Shaping an antibody Fv against an acyl carrier protein

The starting design was an antibody Fv directed at an acyl carrier protein from the Bacteroidota/Chlorobiota group. All structures and binding effects described here were computed, and none has been checked by experiment.

Target sequence: MIEKIKAYIASSISDLQPEEIDVHDDLLGSGIIDSLGMMKLVVFIEAELNVKIPDADMVVEHFMTLGSIMDYLSKREDVHLNQD

Starting design: VH: EVQLVQSGAEVKKPGESLRISCKGSGYIFTDDWISWVRQMPGKGLEWMGRIAPENGETNYSPSFQGHVTLSADKSISTAYLQWSSLKASDTAIYYCARNNKPIGNIMDSWGQGTLVTVSS VL: DIQMTQSPSSLSASVGDRVTITCRASQSIGSIFNWYQQKPGKAPKLLIYAAIFKLSGVPSRFSGRLSGTDFTLTISSLQPEDFATYYCQQQYGYLYTFGQGTKVEIK

Co-folded model of the target and the binder:
Amino acid sequence: MIEKIKAYIASSISDLQPEEIDVHDDLLGSGIIDSLGMMKLVVFIEAELNVKIPDADMVVEHFMTLGSIMDYLSKREDVHLNQD
Amino acid sequence: EVQLVQSGAEVKKPGESLRISCKGSGYIFTDDWISWVRQMPGKGLEWMGRIAPENGETNYSPSFQGHVTLSADKSISTAYLQWSSLKASDTAIYYCARNNKPIGNIMDSWGQGTLVTVSS
Amino acid sequence: DIQMTQSPSSLSASVGDRVTITCRASQSIGSIFNWYQQKPGKAPKLLIYAAIFKLSGVPSRFSGRLSGTDFTLTISSLQPEDFATYYCQQQYGYLYTFGQGTKVEIK
Repeated sequence: MIEKIKAYIASSISDLQPEEIDVHDDLLGSGIIDSLGMMKLVVFIEAELNVKIPDADMVVEHFMTLGSIMDYLSKREDVHLNQD
Repeated sequence: EVQLVQSGAEVKKPGESLRISCKGSGYIFTDDWISWVRQMPGKGLEWMGRIAPENGETNYSPSFQGHVTLSADKSISTAYLQWSSLKASDTAIYYCARNNKPIGNIMDSWGQGTLVTVSS
Repeated sequence: DIQMTQSPSSLSASVGDRVTITCRASQSIGSIFNWYQQKPGKAPKLLIYAAIFKLSGVPSRFSGRLSGTDFTLTISSLQPEDFATYYCQQQYGYLYTFGQGTKVEIK
């Protein structure tokens, strides 16, 4: 899943290569993505996993880094990463 | 608990100098920038600039460049906003806010504000 | 040169109403958009980061949305403590620019 997210950011959001995106980078604060880019990323994730992220889960803690996103997704009961 | 405590209200005359302070606690002061925000009476918020207490680096809003000076004393966890010559138009409430560096430099903790009144 | 147009400048509403406040940026590329609440005599409080993410402790009735260059703050069911002035803010590089504010008043 993380490799798909890196590829999407590289192809559709930023001019970075996937290998230039570290799992611990502050995606918004470092300038890798802007507000529009983050919205696109959320939509991409929802489509890829066929889920809806509830408004209650749209909090900073879950989306600051790729690591945070993956941690959040791995803990959701309606998401089956790489094992579904 | 992150707290920013500002110095008390000031009443000054045009042409006087002034330095107001913002003391941070509950976090490592040198980890985060401090922003200053002006609010003129009955008006909205205006970002003035920010300072990195670690090394004294500053960024100013173009509207405030050359009009105020930001400084910090990291040994006492304090940031300063300073005017060399106040004008009546400097009458406002001035807030300091921490730019939370790990979370995109957002202004998530604010001081209580310092009222500066400049009148003849 | 970044400018923010916030609308409306004021509105009157009743407890339980759905309230929407809109901010439009003159340009949006490379920007982070935030929302703040300010009650009279108090410092501003950050509510929404990056147009869509709530800060810890922000009630679920607050939500943010982005469409093109339009950024909206919605309060789904207005509560007595929500009567305040709301500001949008744009971050671009090291620069921060606030909108002029929207005062939400009791009808």

Residues are numbered sequentially along each chain, without an antibody numbering scheme. The light chain made most of the contact. Its CDR-L1 hydrogen-bonded through the backbone to target D34 and S35, while CDR-L2 and nearby framework covered a hydrophobic surface including target L28, M38, M39, M58, V59, V60 and F63. Heavy CDR-H3 reached target D26 and M64. Each trial put a mutation into the incumbent, the best design so far, and was judged against it.

Trial 1. When it came to light F53N, predicted binding got worse. This CDR-L2 phenylalanine had lain against target L28, M38, M58, V59, V60 and F63. The asparagine variant could not be placed with confidence, so its contacts were unknown, but a small polar amide would be a poor substitute among such nonpolar neighbors. The starting design remained the incumbent.

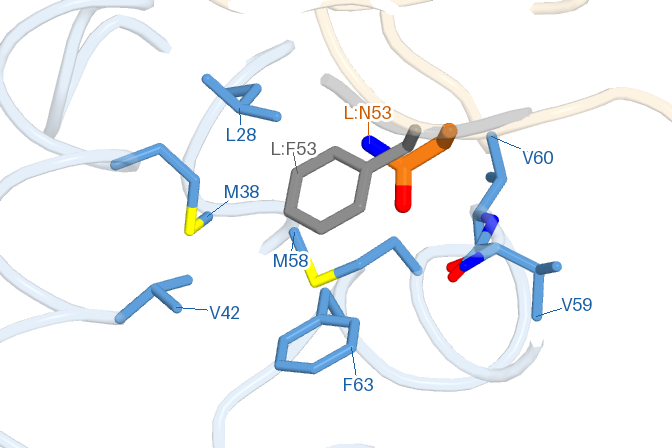
Light F53N laid onto the earlier design's pose near target L28, M38, M58 and F63, with the old side chain gray, the new one orange and target residues blue. Dashes in these pictures mark polar contacts in a single prediction; the discussion ignores those that don't recur across predictions.

Trial 2. The change was light Y49L, and the modeled hold on the target became far tighter. The framework tyrosine had touched target L28 and V60, whereas leucine kept only V60. Light I32 and F53 also left target L28, and I32 left target D34, but heavy P102 gained a backbone hydrogen bond with target G29 and light I52 reached target M38. The smaller side chain probably let the partners settle into a better fit. This variant became the incumbent.

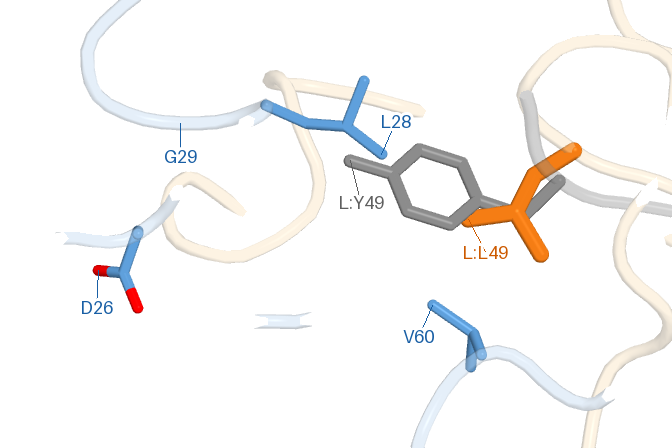
Light Y49L beside target D26, L28, G29 and V60.

Trial 3. Light I52L was flagged as probably binding more tightly than the incumbent. Isoleucine at this CDR-L2 position had contacted target M38, M39 and M58, and leucine gave up M58. Meanwhile light I32 and L49 came against target L28, and light L55 against target V60. Since the two residues are isomers, the gain presumably came from shape, with the branch moved away from the backbone. The mutation was carried forward alongside light Y49L.

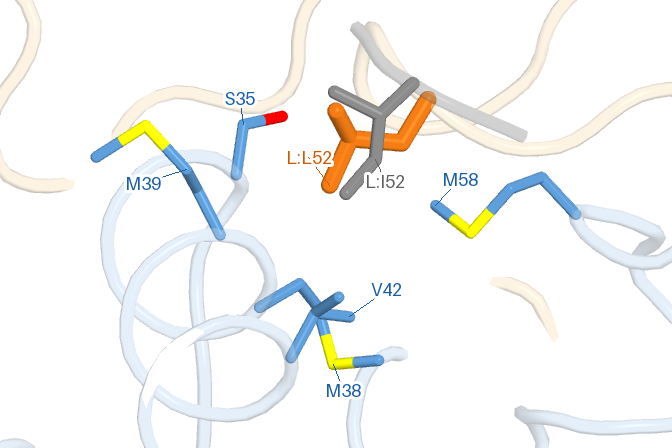
Light I52L with target M38, M39 and M58.

Trial 4. According to the structural model, heavy P102S decreased binding. The CDR-H3 proline had formed a backbone hydrogen bond with target G29, while serine merely grazed target D26 and G29. Light L49 and L55 also lost target L28 and V60, respectively. Proline's ring restricts the backbone and may have held its carbonyl in position for that bond, so it stayed.

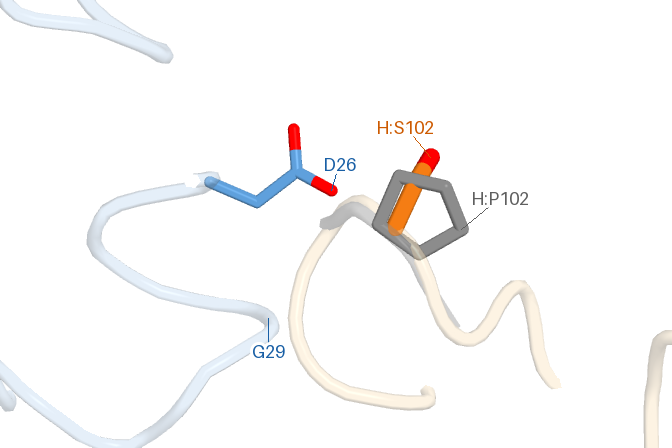
Heavy P102S near target D26 and G29.

Trial 5. As for light F53Y, predicted binding got far worse. In the incumbent, the phenylalanine was surrounded by target M38, V42, M58, V59, V60 and F63. No reliable pose emerged for tyrosine. Its only addition is a hydroxyl, which suggested that this pocket lacked either the room or a polar partner for one. The mutation was dropped.

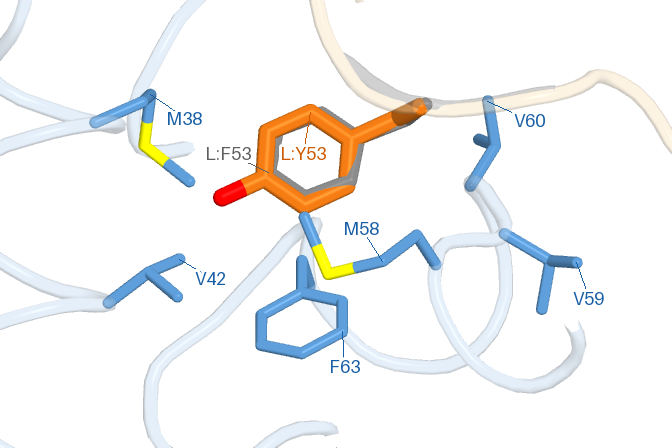
Light F53Y laid onto the earlier design's pose, among target M38, V42, M58, V59, V60 and F63.

Trial 6. With light G30S, the computed hold on the target loosened. The CDR-L1 glycine had hydrogen-bonded to target D34 through its backbone, and serine did so through its side chain instead. Light L49 slipped off target L28, and light L55 off target V60. The exchange may have shifted the binder at the expense of that packing, and glycine was retained.

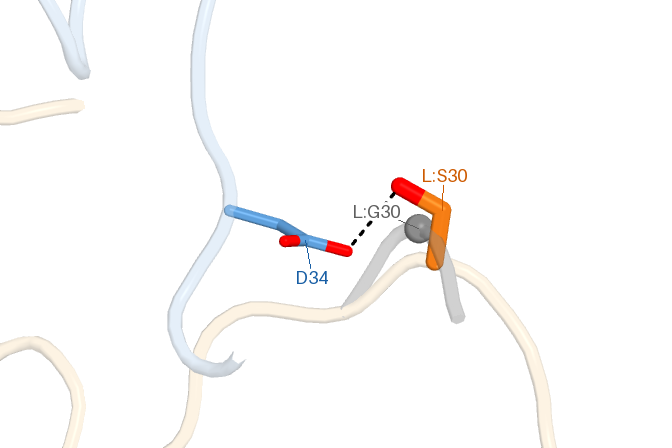
Light G30S beside target D34.

Trial 7. Light F33I came out as a probably weaker binder than the incumbent. Both residues at this CDR-L1 position made a backbone hydrogen bond to target S35, but only phenylalanine also rested against it. The backbone bond from light A50 to target S35 vanished too. New contacts of light L52 with target M58 and light L66 with target M39 apparently did not compensate, and the ring was kept.

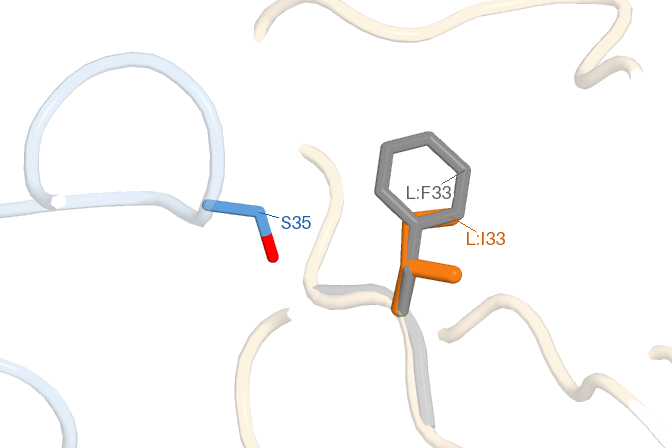
Light F33I beside target S35.

Trial 8. The model indicated that light L49F greatly decreased binding. Phenylalanine touched target L28 and V60 just as leucine had, and light L52 gained target M58. However, heavy P102 lost its bond with target G29, and light F53 lost target V42. The G29 bond had also been absent with tyrosine here, so an aromatic ring probably propped the partners apart. Leucine stayed.

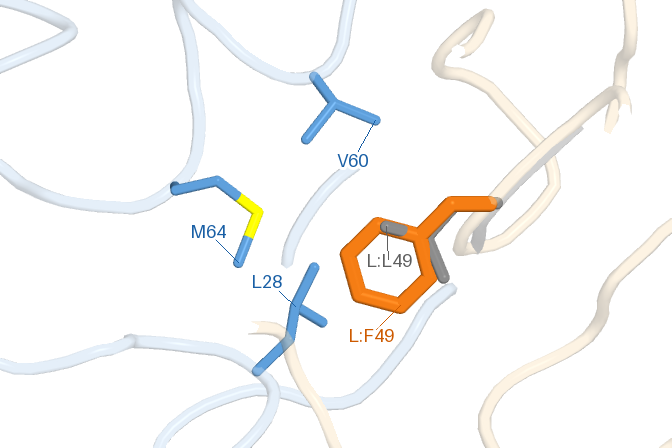
Light L49F with target L28, V60 and M64.

Trial 9. When it came to light S56H, predicted binding stayed about where it was. The CDR-L2 serine had only brushed target E61, whereas histidine hydrogen-bonded to it. A bond at the edge of an interface competes with water, which may explain why it brought no clear benefit. The incumbent was unchanged.

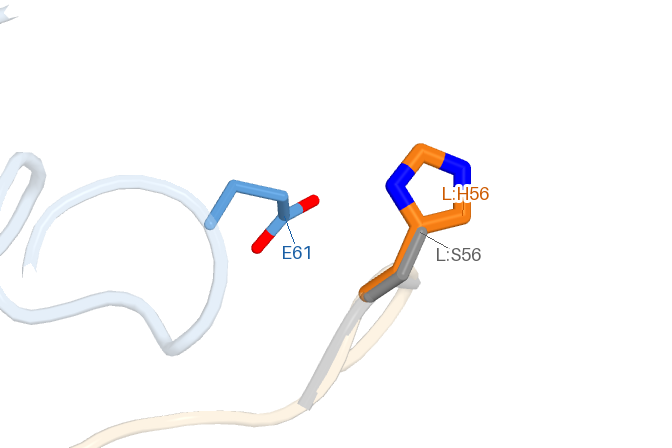
Light S56H beside target E61.

Trial 10. The change was heavy G104L, and the modeled hold became far looser. The CDR-H3 glycine had scarcely met target L28 and G29, while leucine pressed against both. Light I32 gained target D34, light F53 gained target L28, and light S63 gained target D55. Yet heavy P102 lost its bond with target G29, and light I32 and L49 lost target L28. The added bulk seemed to displace more useful contacts, so glycine remained.

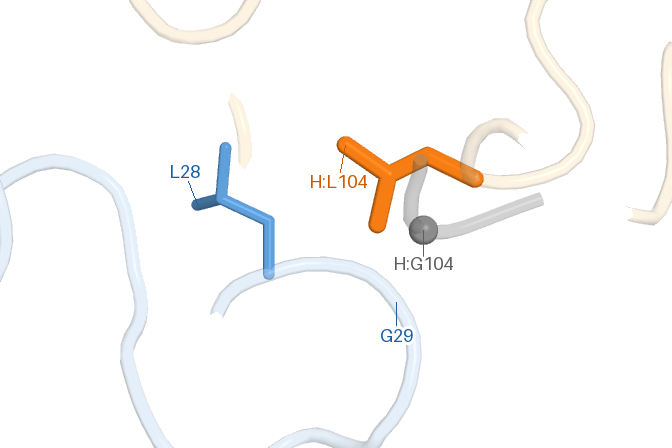
Heavy G104L with target L28 and G29.

Trial 11. Heavy P102L was flagged as probably looser in its binding than the incumbent. Like serine, leucine made only glancing contact with target D26 and G29 and lacked the backbone bond. Light I32 and L49 also parted from target L28, and light L55 from target V60. Polar and nonpolar replacements had behaved alike, pointing to proline's backbone geometry, and the mutation was set aside.

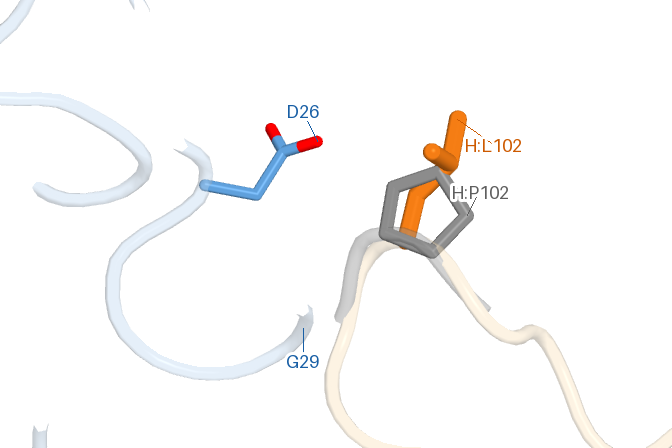
Heavy P102L near target D26 and G29.

Trial 12. According to the model, light L52V sharply decreased binding. Leucine had reached target M38 and M39, but the shorter valine touched only target M58. Light F33 lost its packing against target S35, light A50 its bond to that serine, and light L49 its contact with target L28. Valine branches next to the backbone, like isoleucine, and has less reach, which may explain the poor fit. Leucine was retained.

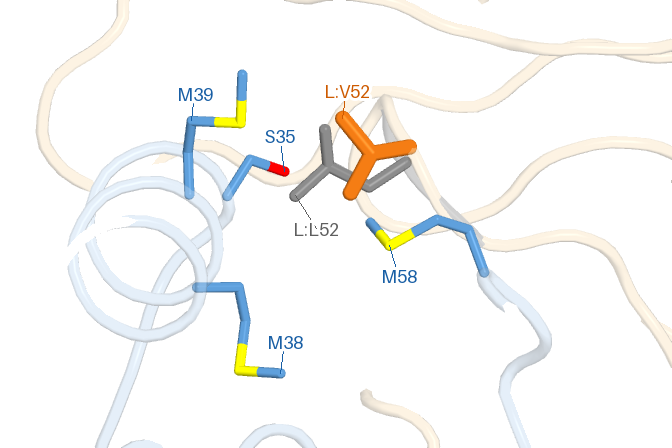
Light L52V with target S35, M38, M39 and M58.

Trial 13. For light G30R, predicted binding was essentially unchanged. Arginine preserved the backbone hydrogen bond to target D34 and added no salt bridge. Set beside the serine result, this suggested that the position had room for a large side chain, provided the backbone bond survived. With nothing gained, glycine stayed.

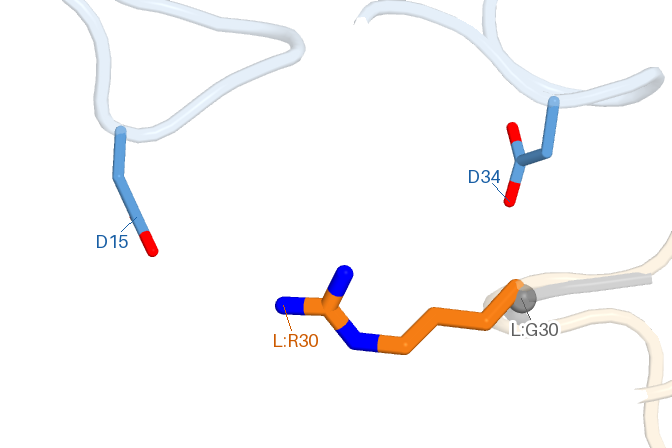
Light G30R with target D15 and D34.

Trial 14. With light F53S, the computed hold became far looser. Serine could hardly fill the space that phenylalanine had occupied among target M38, V42, M58, V59, V60 and F63, although the variant's pose was too uncertain to confirm this. All the replacements tried here had brought polarity into a nonpolar pocket, and none was adopted.

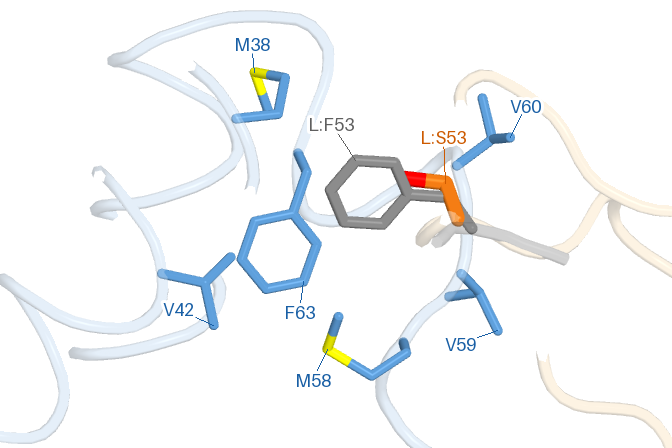
Light F53S laid onto the earlier design's pose, among target M38, V42, M58, V59, V60 and F63.

Trial 15. Light L55M emerged as probably a tighter binder than the incumbent. The CDR-L2 leucine had rested on target V60, which methionine hardly touched, so direct contact did not explain the gain. Neighboring light K54, however, added a hydrogen bond to the backbone of target M58. The flexible, unbranched methionine may have let the loop adjust. This variant became the incumbent.

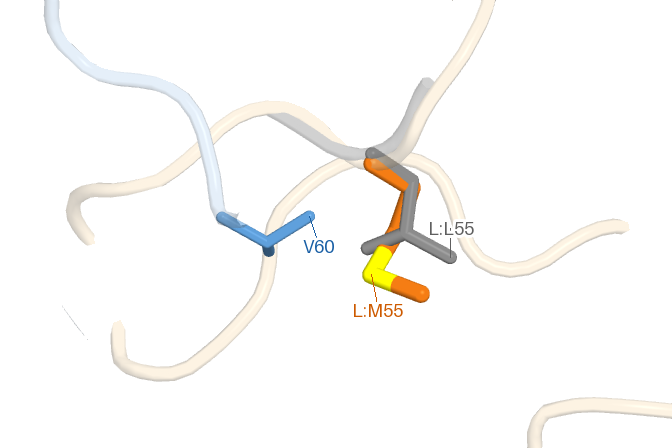
Light L55M beside target V60.

Trial 16. The structural model had heavy G104K decreasing binding. Glycine had skimmed target L28 and G29, and lysine found no lasting contact. As with leucine here, light I32 moved from target L28 to D34, light F53 gained target L28, and heavy P102 lost its bond with target G29. Light L49 also lost target M64. The loop probably needed glycine's small size or backbone freedom, and glycine was kept.

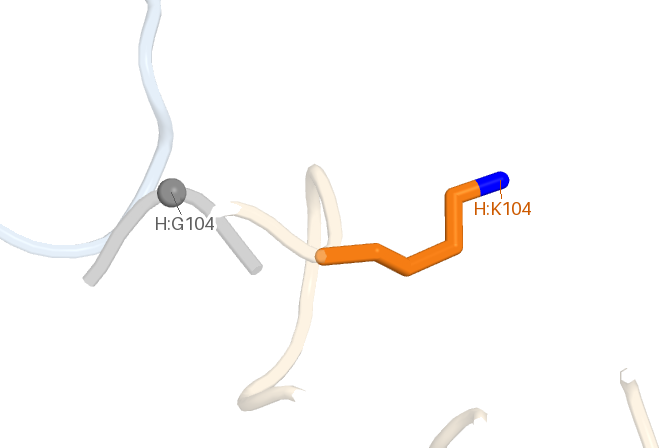
Heavy G104K with the old binder laid onto the new pose, and no target residue close enough to be drawn.

Trial 17. When it came to heavy P102Y, predicted binding got far worse. Tyrosine lay against target D26 but gave up the backbone hydrogen bond with target G29, as serine and leucine had. The new packing seemed a poor trade for that bond, and proline stayed.

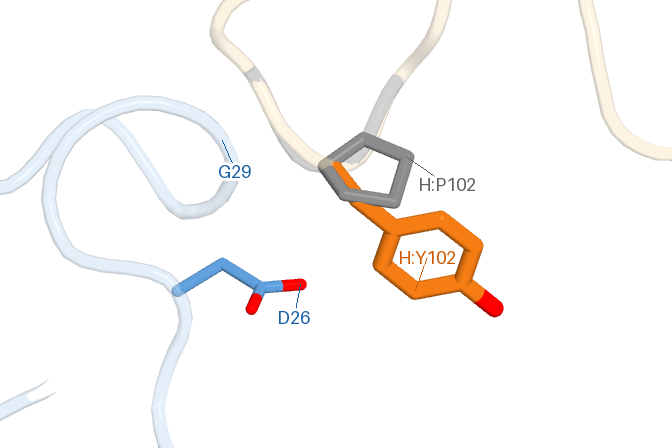
Heavy P102Y near target D26 and G29.

The best design overall carried light Y49L/I52L/L55M with an unchanged heavy chain. It was predicted to bind far better than the start, with a confidently modeled interface.

Final design: VH: EVQLVQSGAEVKKPGESLRISCKGSGYIFTDDWISWVRQMPGKGLEWMGRIAPENGETNYSPSFQGHVTLSADKSISTAYLQWSSLKASDTAIYYCARNNKPIGNIMDSWGQGTLVTVSS VL: DIQMTQSPSSLSASVGDRVTITCRASQSIGSIFNWYQQKPGKAPKLLILAALFKMSGVPSRFSGRLSGTDFTLTISSLQPEDFATYYCQQQYGYLYTFGQGTKVEIK

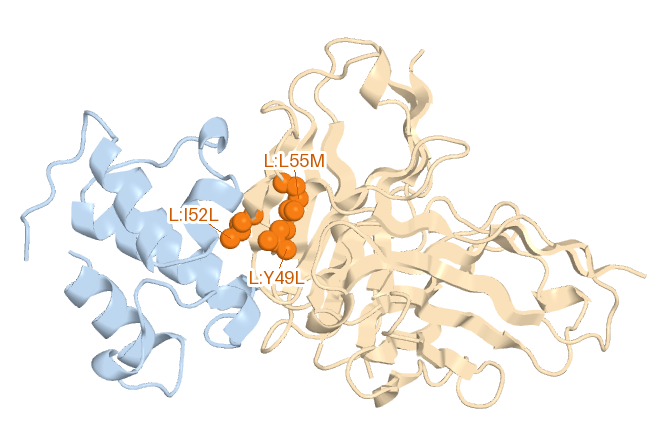
The whole final complex, with the target pale blue, the binder pale orange and the side chains that differ from the start as orange spheres.

For this target, the predictions favored a nonpolar core centered on phenylalanine at light 53, in the pocket formed by target M38, V42, M58, V59, V60, F63 and M64. Around it they favored leucine at light 49 against target L28, V60 and M64, leucine at light 52 against target M38 and M39, phenylalanine at light 33 against target S35, and methionine at light 55.

Backbone hydrogen bonds framed that core, joining CDR-L1 to target D34 and S35, light K54 to target M58 and V60, and heavy P102 to target G29. The last of these appeared to need both proline at heavy 102 and glycine at heavy 104. Light R65 also formed a salt bridge with target D55, though its value was untested.

The predictions argued against polar groups at light 53, aromatic rings at light 49, beta-branched residues at light 52 or 33, serine at light 30 and large side chains at heavy 104. Histidine at light 56 and arginine at light 30 were tolerated without benefit. An added contact was not enough to improve predicted binding when it disturbed the fit around it.